Designing an antibody against a Saganbacteria nucleotidyltransferase

The starting design is an antibody Fv, a pair of heavy-chain and light-chain variable domains, set against a mostly helical face of a nucleotidyltransferase from Saganbacteria. All structures and binding outcomes here are computed predictions, with no experimental measurements behind them.

Target sequence: MNDKFENLVSQYKKALLRLQDVMTKKKDEYIRDSAIQRFEFTYELAWKGMKAYLKEKGVIEINFPKDVIRTAFKAGLISDDPLWLDMVDTRNQTSHLYKESMAEDVYSKIKKYLPLFEKLNETLL

Starting design: VH: EVQLVESGGGLVQPGGSLRLSCAASGFSISDYAIHWVRQAPGKGLEWVAGISLSRGRTYYADSVKGRFTISADTSKNTAYLQMNSLRAEDTAVYYCARAPEEFPYYFDYWGQGTLVTVSS VL: DIQMTQSPSSLSASVGDRVTITCRASQDIIVNLAWYQQKPGKAPKLLISWGNELESGVPSRFSGSGSGTDFTLTISSLQPEDFATYYCQQMDDYPLTFGQGTKVEIK

A model of the two together, with the target as the first chain:
Amino acid sequence: MNDKFENLVSQYKKALLRLQDVMTKKKDEYIRDSAIQRFEFTYELAWKGMKAYLKEKGVIEINFPKDVIRTAFKAGLISDDPLWLDMVDTRNQTSHLYKESMAEDVYSKIKKYLPLFEKLNETLL
Amino acid sequence: EVQLVESGGGLVQPGGSLRLSCAASGFSISDYAIHWVRQAPGKGLEWVAGISLSRGRTYYADSVKGRFTISADTSKNTAYLQMNSLRAEDTAVYYCARAPEEFPYYFDYWGQGTLVTVSS
Amino acid sequence: DIQMTQSPSSLSASVGDRVTITCRASQDIIVNLAWYQQKPGKAPKLLISWGNELESGVPSRFSGSGSGTDFTLTISSLQPEDFATYYCQQMDDYPLTFGQGTKVEIK
């Protein structure tokens, strides 16, 4: 594994820890918005980490998150859990939170994604 | 093709008001966050305010909260900074800047800036 | 608020030199850092995001490194067009904050 991959995995672990921490806090409008932002960071580092892993296995020219996720499943890096692709849709939703109900909807989904992030962290080491 | 053009700067006395405009072209401000960043003469960069219409959020630096209001008009593809109760320390070149659509926390395109001078 | 401290405040270098600028955050910001170049009388220009991701169209002699609290911008072989002021900016939390800048001058 090269230094770029190892650095991404280390940073992904840090981002996940920060997301886990904010999800333990008593919810209010500020905690909710912080959790959404930390979810965005964790998601970005997750799929970039998967992409780097796949590149080390000789898979190149995959530049979109859904393609990386599908390829990671075929390579056995992640499970065939529909929540991975649901997460991509939720991440896209974070750019469109013009109603408070949309921010609440995203927040309500983050907790169910945590086990996916945690399992990926274990696999990437 | 992405462009941001600031206008509305000028000389104003302390306690006065100005409204800055940031006319955007090559993209829709309904899809991107727009920020204001200022630079006092001979000094560094200071983030002032941001608006994301798609996220329904506005943000302000503590130094301007309660005095400055950021807004946008999608029909004119223009963001605004209303500056009230101006102080000498608000003297700066004011840049508007676009943040990336997916991640609105850094600035990929900047306007040319407009000078605001607050002086007696 | 997250304070960003750049070092040095200014430096003089010759064309062809390797230039290193550092940026320190007051708390762990992971890789949530951008670098900008600003020439006199001009607006800043984005060079690097995510600590080390080069913006499209930026010459490969620019590179970013670091994580956590300590970050470095490196120009591997300084060119005449690289004389400018460089700013780091944390993109981790509001308020978004910049370092005070590093002016790179020709010797």

Residues are numbered sequentially along each chain. Heavy-chain CDR-H2 lies along the target's Thr94 to Tyr98, where a helix gives way to a loop, while CDR-H3 meets Gln37, Glu40, Phe41 and Arg91. The light chain covers the target's helix from Gln11 to Arg18 and also reaches Phe41, Glu44 and Lys48. Each design is compared with its parent, the best design so far.

Q: Do heavy-chain R55L and light-chain E53M improve or worsen binding?

A: They greatly worsen predicted binding. In the parent, heavy-chain Arg55 forms a salt bridge with the target's Glu40 and hydrogen bonds to the Thr94 backbone, while light-chain Glu53 pairs with Lys48. The variant has no reliable pose. Hydrophobic replacements cannot form either salt bridge, a plausible cause, though the two effects cannot be separated.

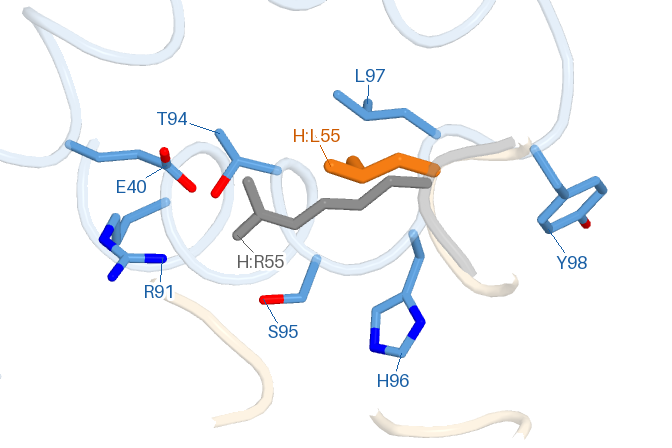
Heavy-chain R55L laid onto the parent's pose near the target's Glu40, Arg91 and Thr94, with the old side chain gray, the new one orange and target residues blue. These views use one predicted model apiece and draw its polar contacts as dashes; the text counts only contacts that most of the models share.

Q: Is a design with heavy-chain Y105R and light-chain M91N likely to gain or lose affinity?

A: It is predicted to lose a great deal. Heavy-chain Tyr105 rests against the target's Gln37 and hydrogen bonds to Glu40; light-chain Met91 grazes Gln37 and Phe41. The variant cannot be placed with confidence. Two more polar side chains may suit the surroundings of Phe41 poorly, even with Glu40 available to an arginine.

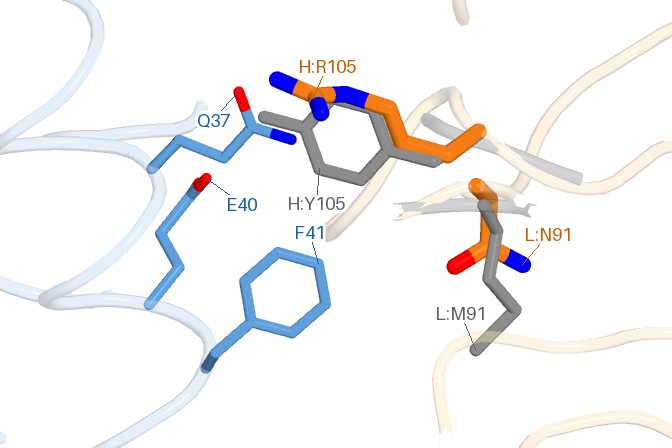
Heavy-chain Y105R and light-chain M91N laid onto the parent's pose beside the target's Gln37, Glu40 and Phe41.

Q: How should light-chain I30E with D93L rank against the parent?

A: Far below it in predicted binding. Light-chain Ile30 nestles among the target's Gln11, Lys14, Ala15 and Arg18, whereas Asp93 only brushes Gln37. No dependable pose emerges. Putting a charge into Ile30's snug site is the likelier problem, but neither mutation is tested alone.

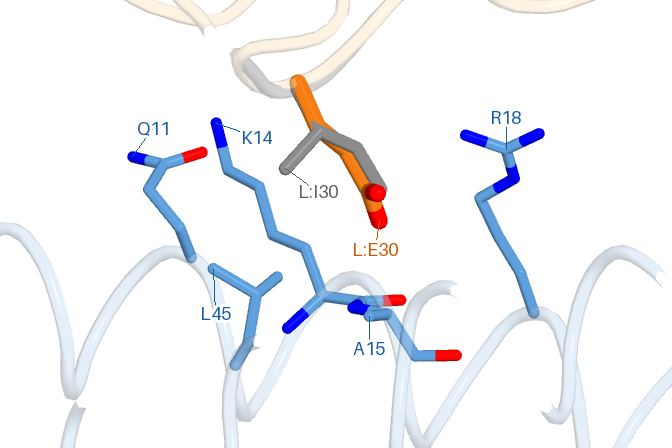
Light-chain I30E laid onto the parent's pose among the target's Gln11, Lys14, Ala15 and Arg18.

Q: Could light-chain N32T and E53D boost binding?

A: No, they are predicted to reduce it. Light-chain Asn32 lies against the target's Phe41, and Glu53 bridges to Lys48. The variant's placement is uncertain. Aspartate keeps the charge but may fall short of the lysine, and branched threonine may fit Phe41 less well.

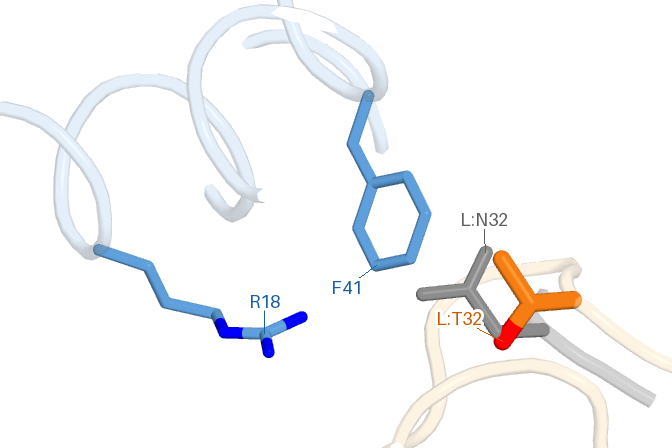
Light-chain N32T near the target's Arg18 and Phe41.

Q: True or false: heavy-chain E102Q and the parent bind about equally?

A: False; the variant is predicted to bind far better and becomes the parent. Glu102 in CDR-H3 holds the target's Arg91 only through a backbone hydrogen bond, with no salt bridge. Gln102 keeps that bond, adds another and packs against the arginine. Elsewhere, light-chain Ser67 gains a hydrogen bond to the target's Asn7. A neutral amide may settle here more easily than an unpaired acid.

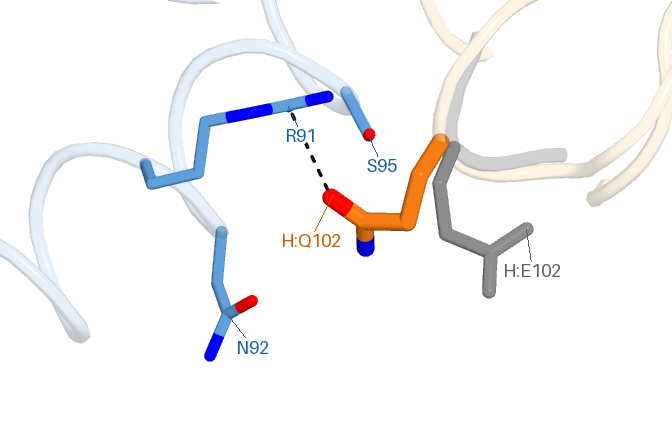
Heavy-chain E102Q beside the target's Arg91, Asn92 and Ser95.

Q: What happens to binding with heavy-chain F103Y?

A: Predicted binding gets much weaker. Phe103 in CDR-H3 sits against the target's Glu40, Phe41, Glu44 and Arg91, and the tyrosine variant yields no trustworthy pose. The only addition is a hydroxyl, which suggests the site has little room or no good partner for it.

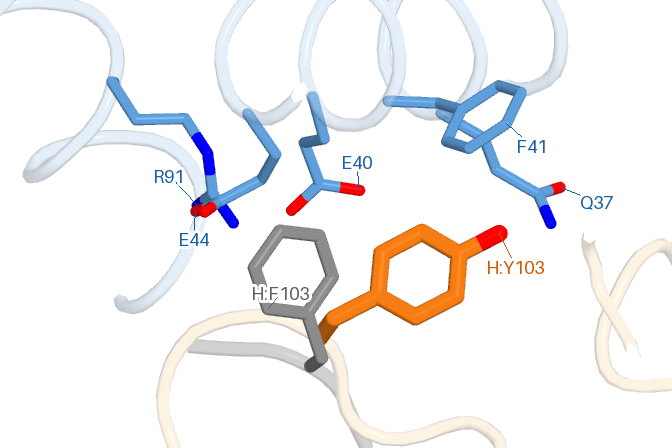
Heavy-chain F103Y among the target's Glu40, Phe41, Glu44 and Arg91.

Q: Does light-chain D92Y improve or worsen binding?

A: It worsens predicted binding sharply. Asp92 in CDR-L3 forms a salt bridge with the target's Arg18, and its backbone hydrogen bonds to Gln37. With tyrosine, the complex cannot be modelled confidently. Losing the charge pair, adding bulk, or both could be responsible.

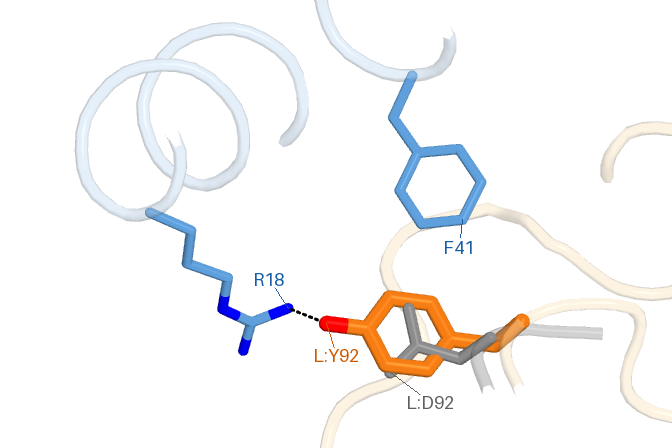
Light-chain D92Y near the target's Arg18 and Phe41.

Q: Are heavy-chain Q102K and light-chain N32Y likely to gain or lose affinity?

A: They are predicted to gain substantially, and both carry forward. Heavy-chain Lys102 retains the backbone bond and packing with the target's Arg91, and trades the second hydrogen bond for one to Asn92, despite bringing like charges together. Light-chain Tyr32 contacts Phe41 as asparagine did, presumably with more surface from its ring. Light-chain Asp28 gains a backbone hydrogen bond to Arg18, while Ser67 loses its bond to Asn7. The credit belongs to the pair.

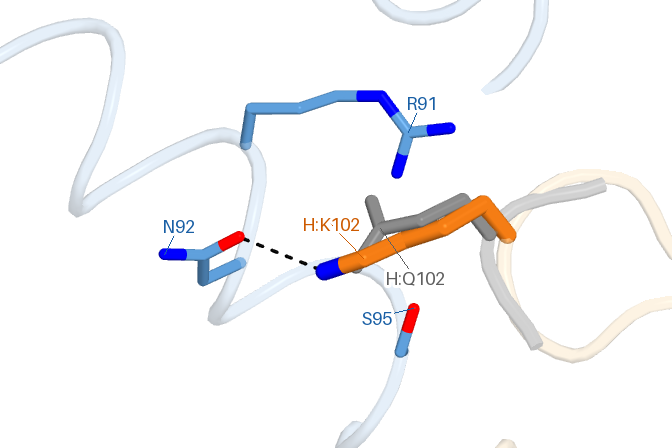
Heavy-chain Q102K beside the target's Arg91, Asn92 and Ser95.

Q: Where should light-chain Y32R rank against the parent?

A: Far below it in modelled binding. Arg32 still lies on the target's Phe41 but brings a positive charge close to Arg18, and light-chain Trp50 loses contact with Glu44. Repulsion and the missing aromatic ring probably both contribute.

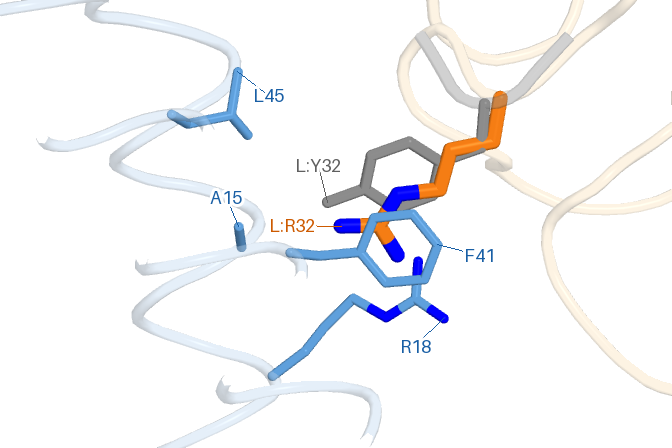
Light-chain Y32R near the target's Ala15, Arg18, Phe41 and Leu45.

Q: Could light-chain M91F and D93E boost binding?

A: Yes, they are predicted to, and this design becomes the parent. Light-chain Met91 only skims the target's Phe41, whereas Phe91 packs against it. Position 93 goes from no steady contact to a light touch on Gln37. Ring-against-ring packing is the more obvious explanation, though it is not isolated.

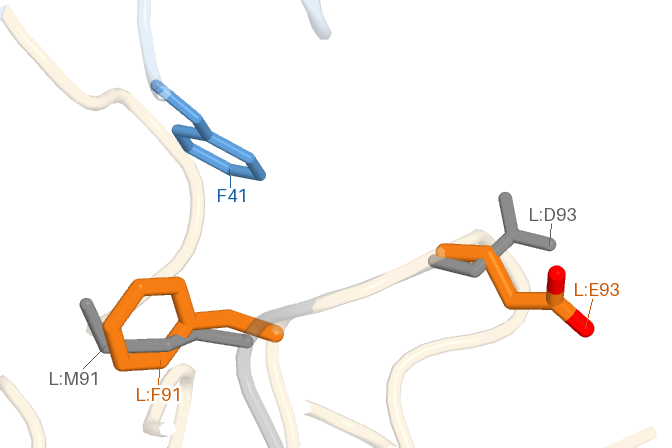
Light-chain M91F and D93E, with the target's Phe41.

Q: True or false: a design with heavy-chain S54A and light-chain I29L binds about as well as the parent?

A: True, the predictions are about equal, so the parent stays. Heavy-chain Ala54 loses serine's hydrogen bond to the target's Ser95 backbone but keeps the backbone-to-backbone bonds with Leu97 and Tyr98. Light-chain position 29 just grazes Arg18 either way. The serine hydroxyl therefore seems dispensable.

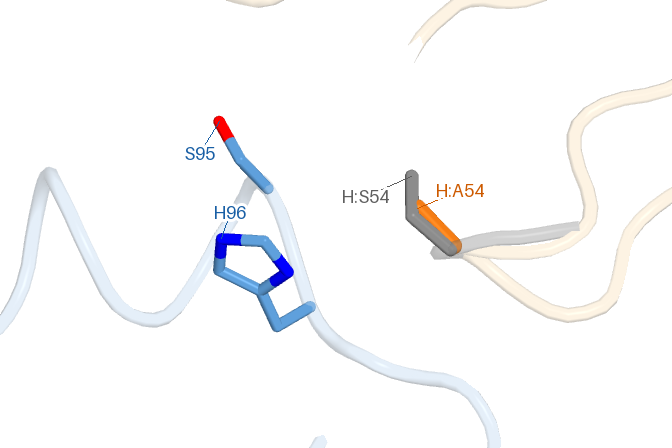
Heavy-chain S54A beside the target's Ser95 and His96.

Q: What happens with heavy-chain S54W and light-chain D28A?

A: Predicted binding gets far weaker. Heavy-chain Ser54 hugs the target's loop, and light-chain Asp28 forms a salt bridge with Lys14. No convincing pose is found for the variant. Tryptophan may crowd a spot where small alanine fits, but the missing acid could matter too.

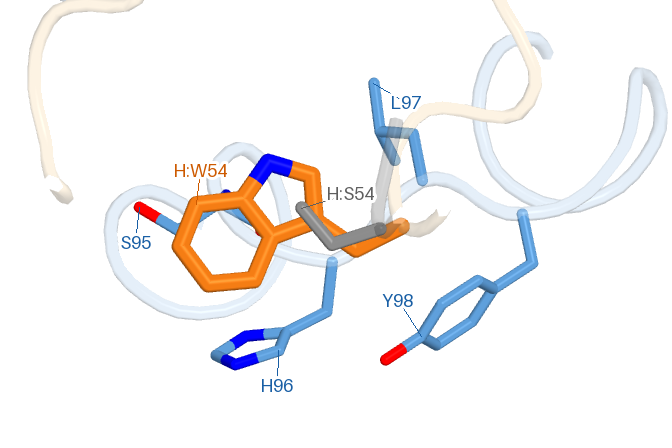
Heavy-chain S54W beside the target's Ser95, His96, Leu97 and Tyr98.

Q: Do heavy-chain R55L and G56V improve or worsen binding?

A: They worsen it considerably in the prediction. Leu55 packs against the target's Leu97, and Val56 leans on Tyr98, which glycine hardly reached. However, the salt bridge to Glu40 disappears, heavy-chain Ser54 loses its backbone bond to Tyr98, Phe103 leaves Glu40, and light-chain Trp50 leaves Phe41. The new packing, here and elsewhere, apparently cannot compensate.

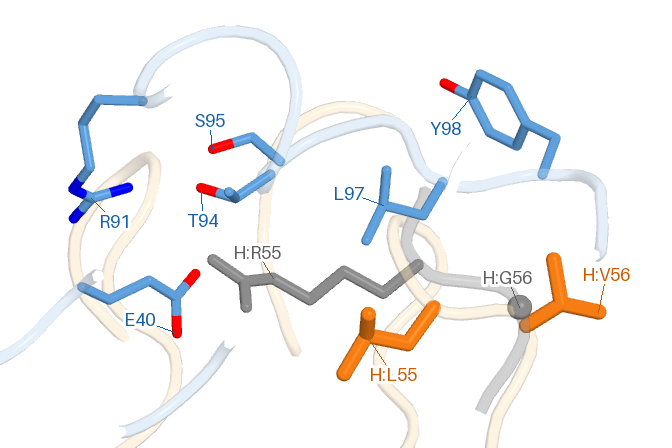
Heavy-chain R55L and G56V near the target's Glu40, Leu97 and Tyr98.

Q: Are heavy-chain R57Y and light-chain I30Q likely to gain or lose affinity?

A: A large loss is predicted. Heavy-chain Tyr57 escapes arginine's proximity to the target's Arg32 but gives up the salt bridge with Asp33. Light-chain Gln30 hydrogen bonds to Gln11 and Arg18, yet of isoleucine's packing it keeps only Lys14. Heavy-chain Phe103 and Tyr105 also lose packing against Glu40 and Gln37, respectively. The added hydrogen bonds seem a poor trade for these losses.

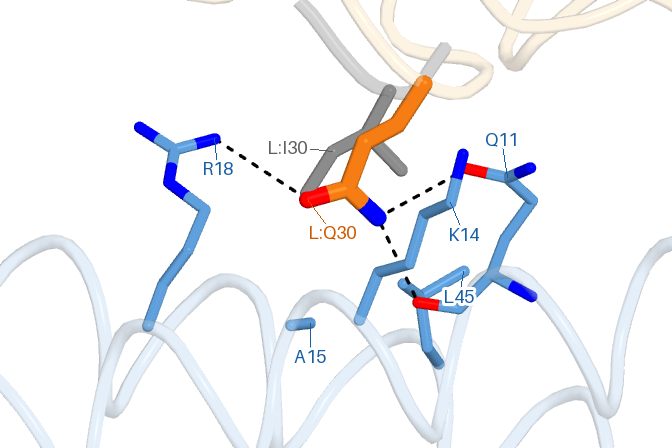
Light-chain I30Q among the target's Gln11, Lys14, Ala15 and Arg18.

The best design overall carries heavy-chain E102K and light-chain N32Y, M91F and D93E. It is predicted to bind far better than the starting design, with a confidently modelled interface.

Final design: VH: EVQLVESGGGLVQPGGSLRLSCAASGFSISDYAIHWVRQAPGKGLEWVAGISLSRGRTYYADSVKGRFTISADTSKNTAYLQMNSLRAEDTAVYYCARAPEKFPYYFDYWGQGTLVTVSS VL: DIQMTQSPSSLSASVGDRVTITCRASQDIIVYLAWYQQKPGKAPKLLISWGNELESGVPSRFSGSGSGTDFTLTISSLQPEDFATYYCQQFDEYPLTFGQGTKVEIK

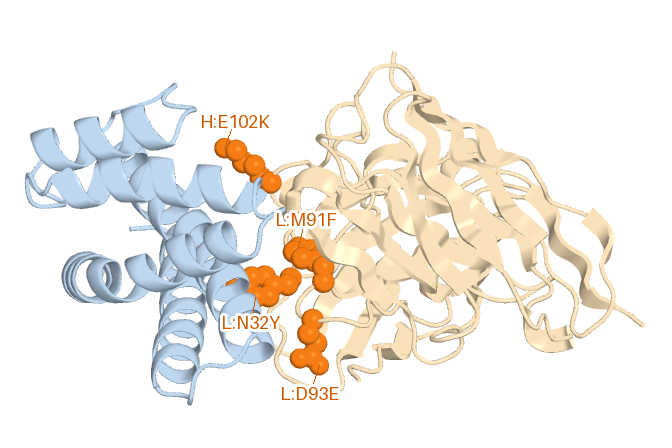
The final complex, with the target pale blue, the binder pale orange and side chains that differ from the start as orange spheres.

The predictions favor surrounding the target's Phe41 with aromatic rings: heavy-chain Phe103 and Tyr105, and light-chain Tyr32, Trp50 and Phe91. Around that core, they favor keeping the charge pairs: light-chain Asp28, Glu53 and Asp92 with the target's Lys14, Lys48 and Arg18, and heavy-chain Arg55 and Arg57 with Glu40 and Asp33. Of these pairs, only Asp92 is tested alone.

Heavy-chain position 102 does better with glutamine, or lysine alongside light-chain Tyr32, than with glutamate, although lysine retains only its backbone bond to Arg91 in the final model. Paired mutations suggest keeping light-chain position 30 hydrophobic and heavy-chain position 54 small. The clearest things the predictions warn against are a hydroxyl on heavy-chain Phe103, arginine at light-chain position 32, and tyrosine in place of light-chain Asp92.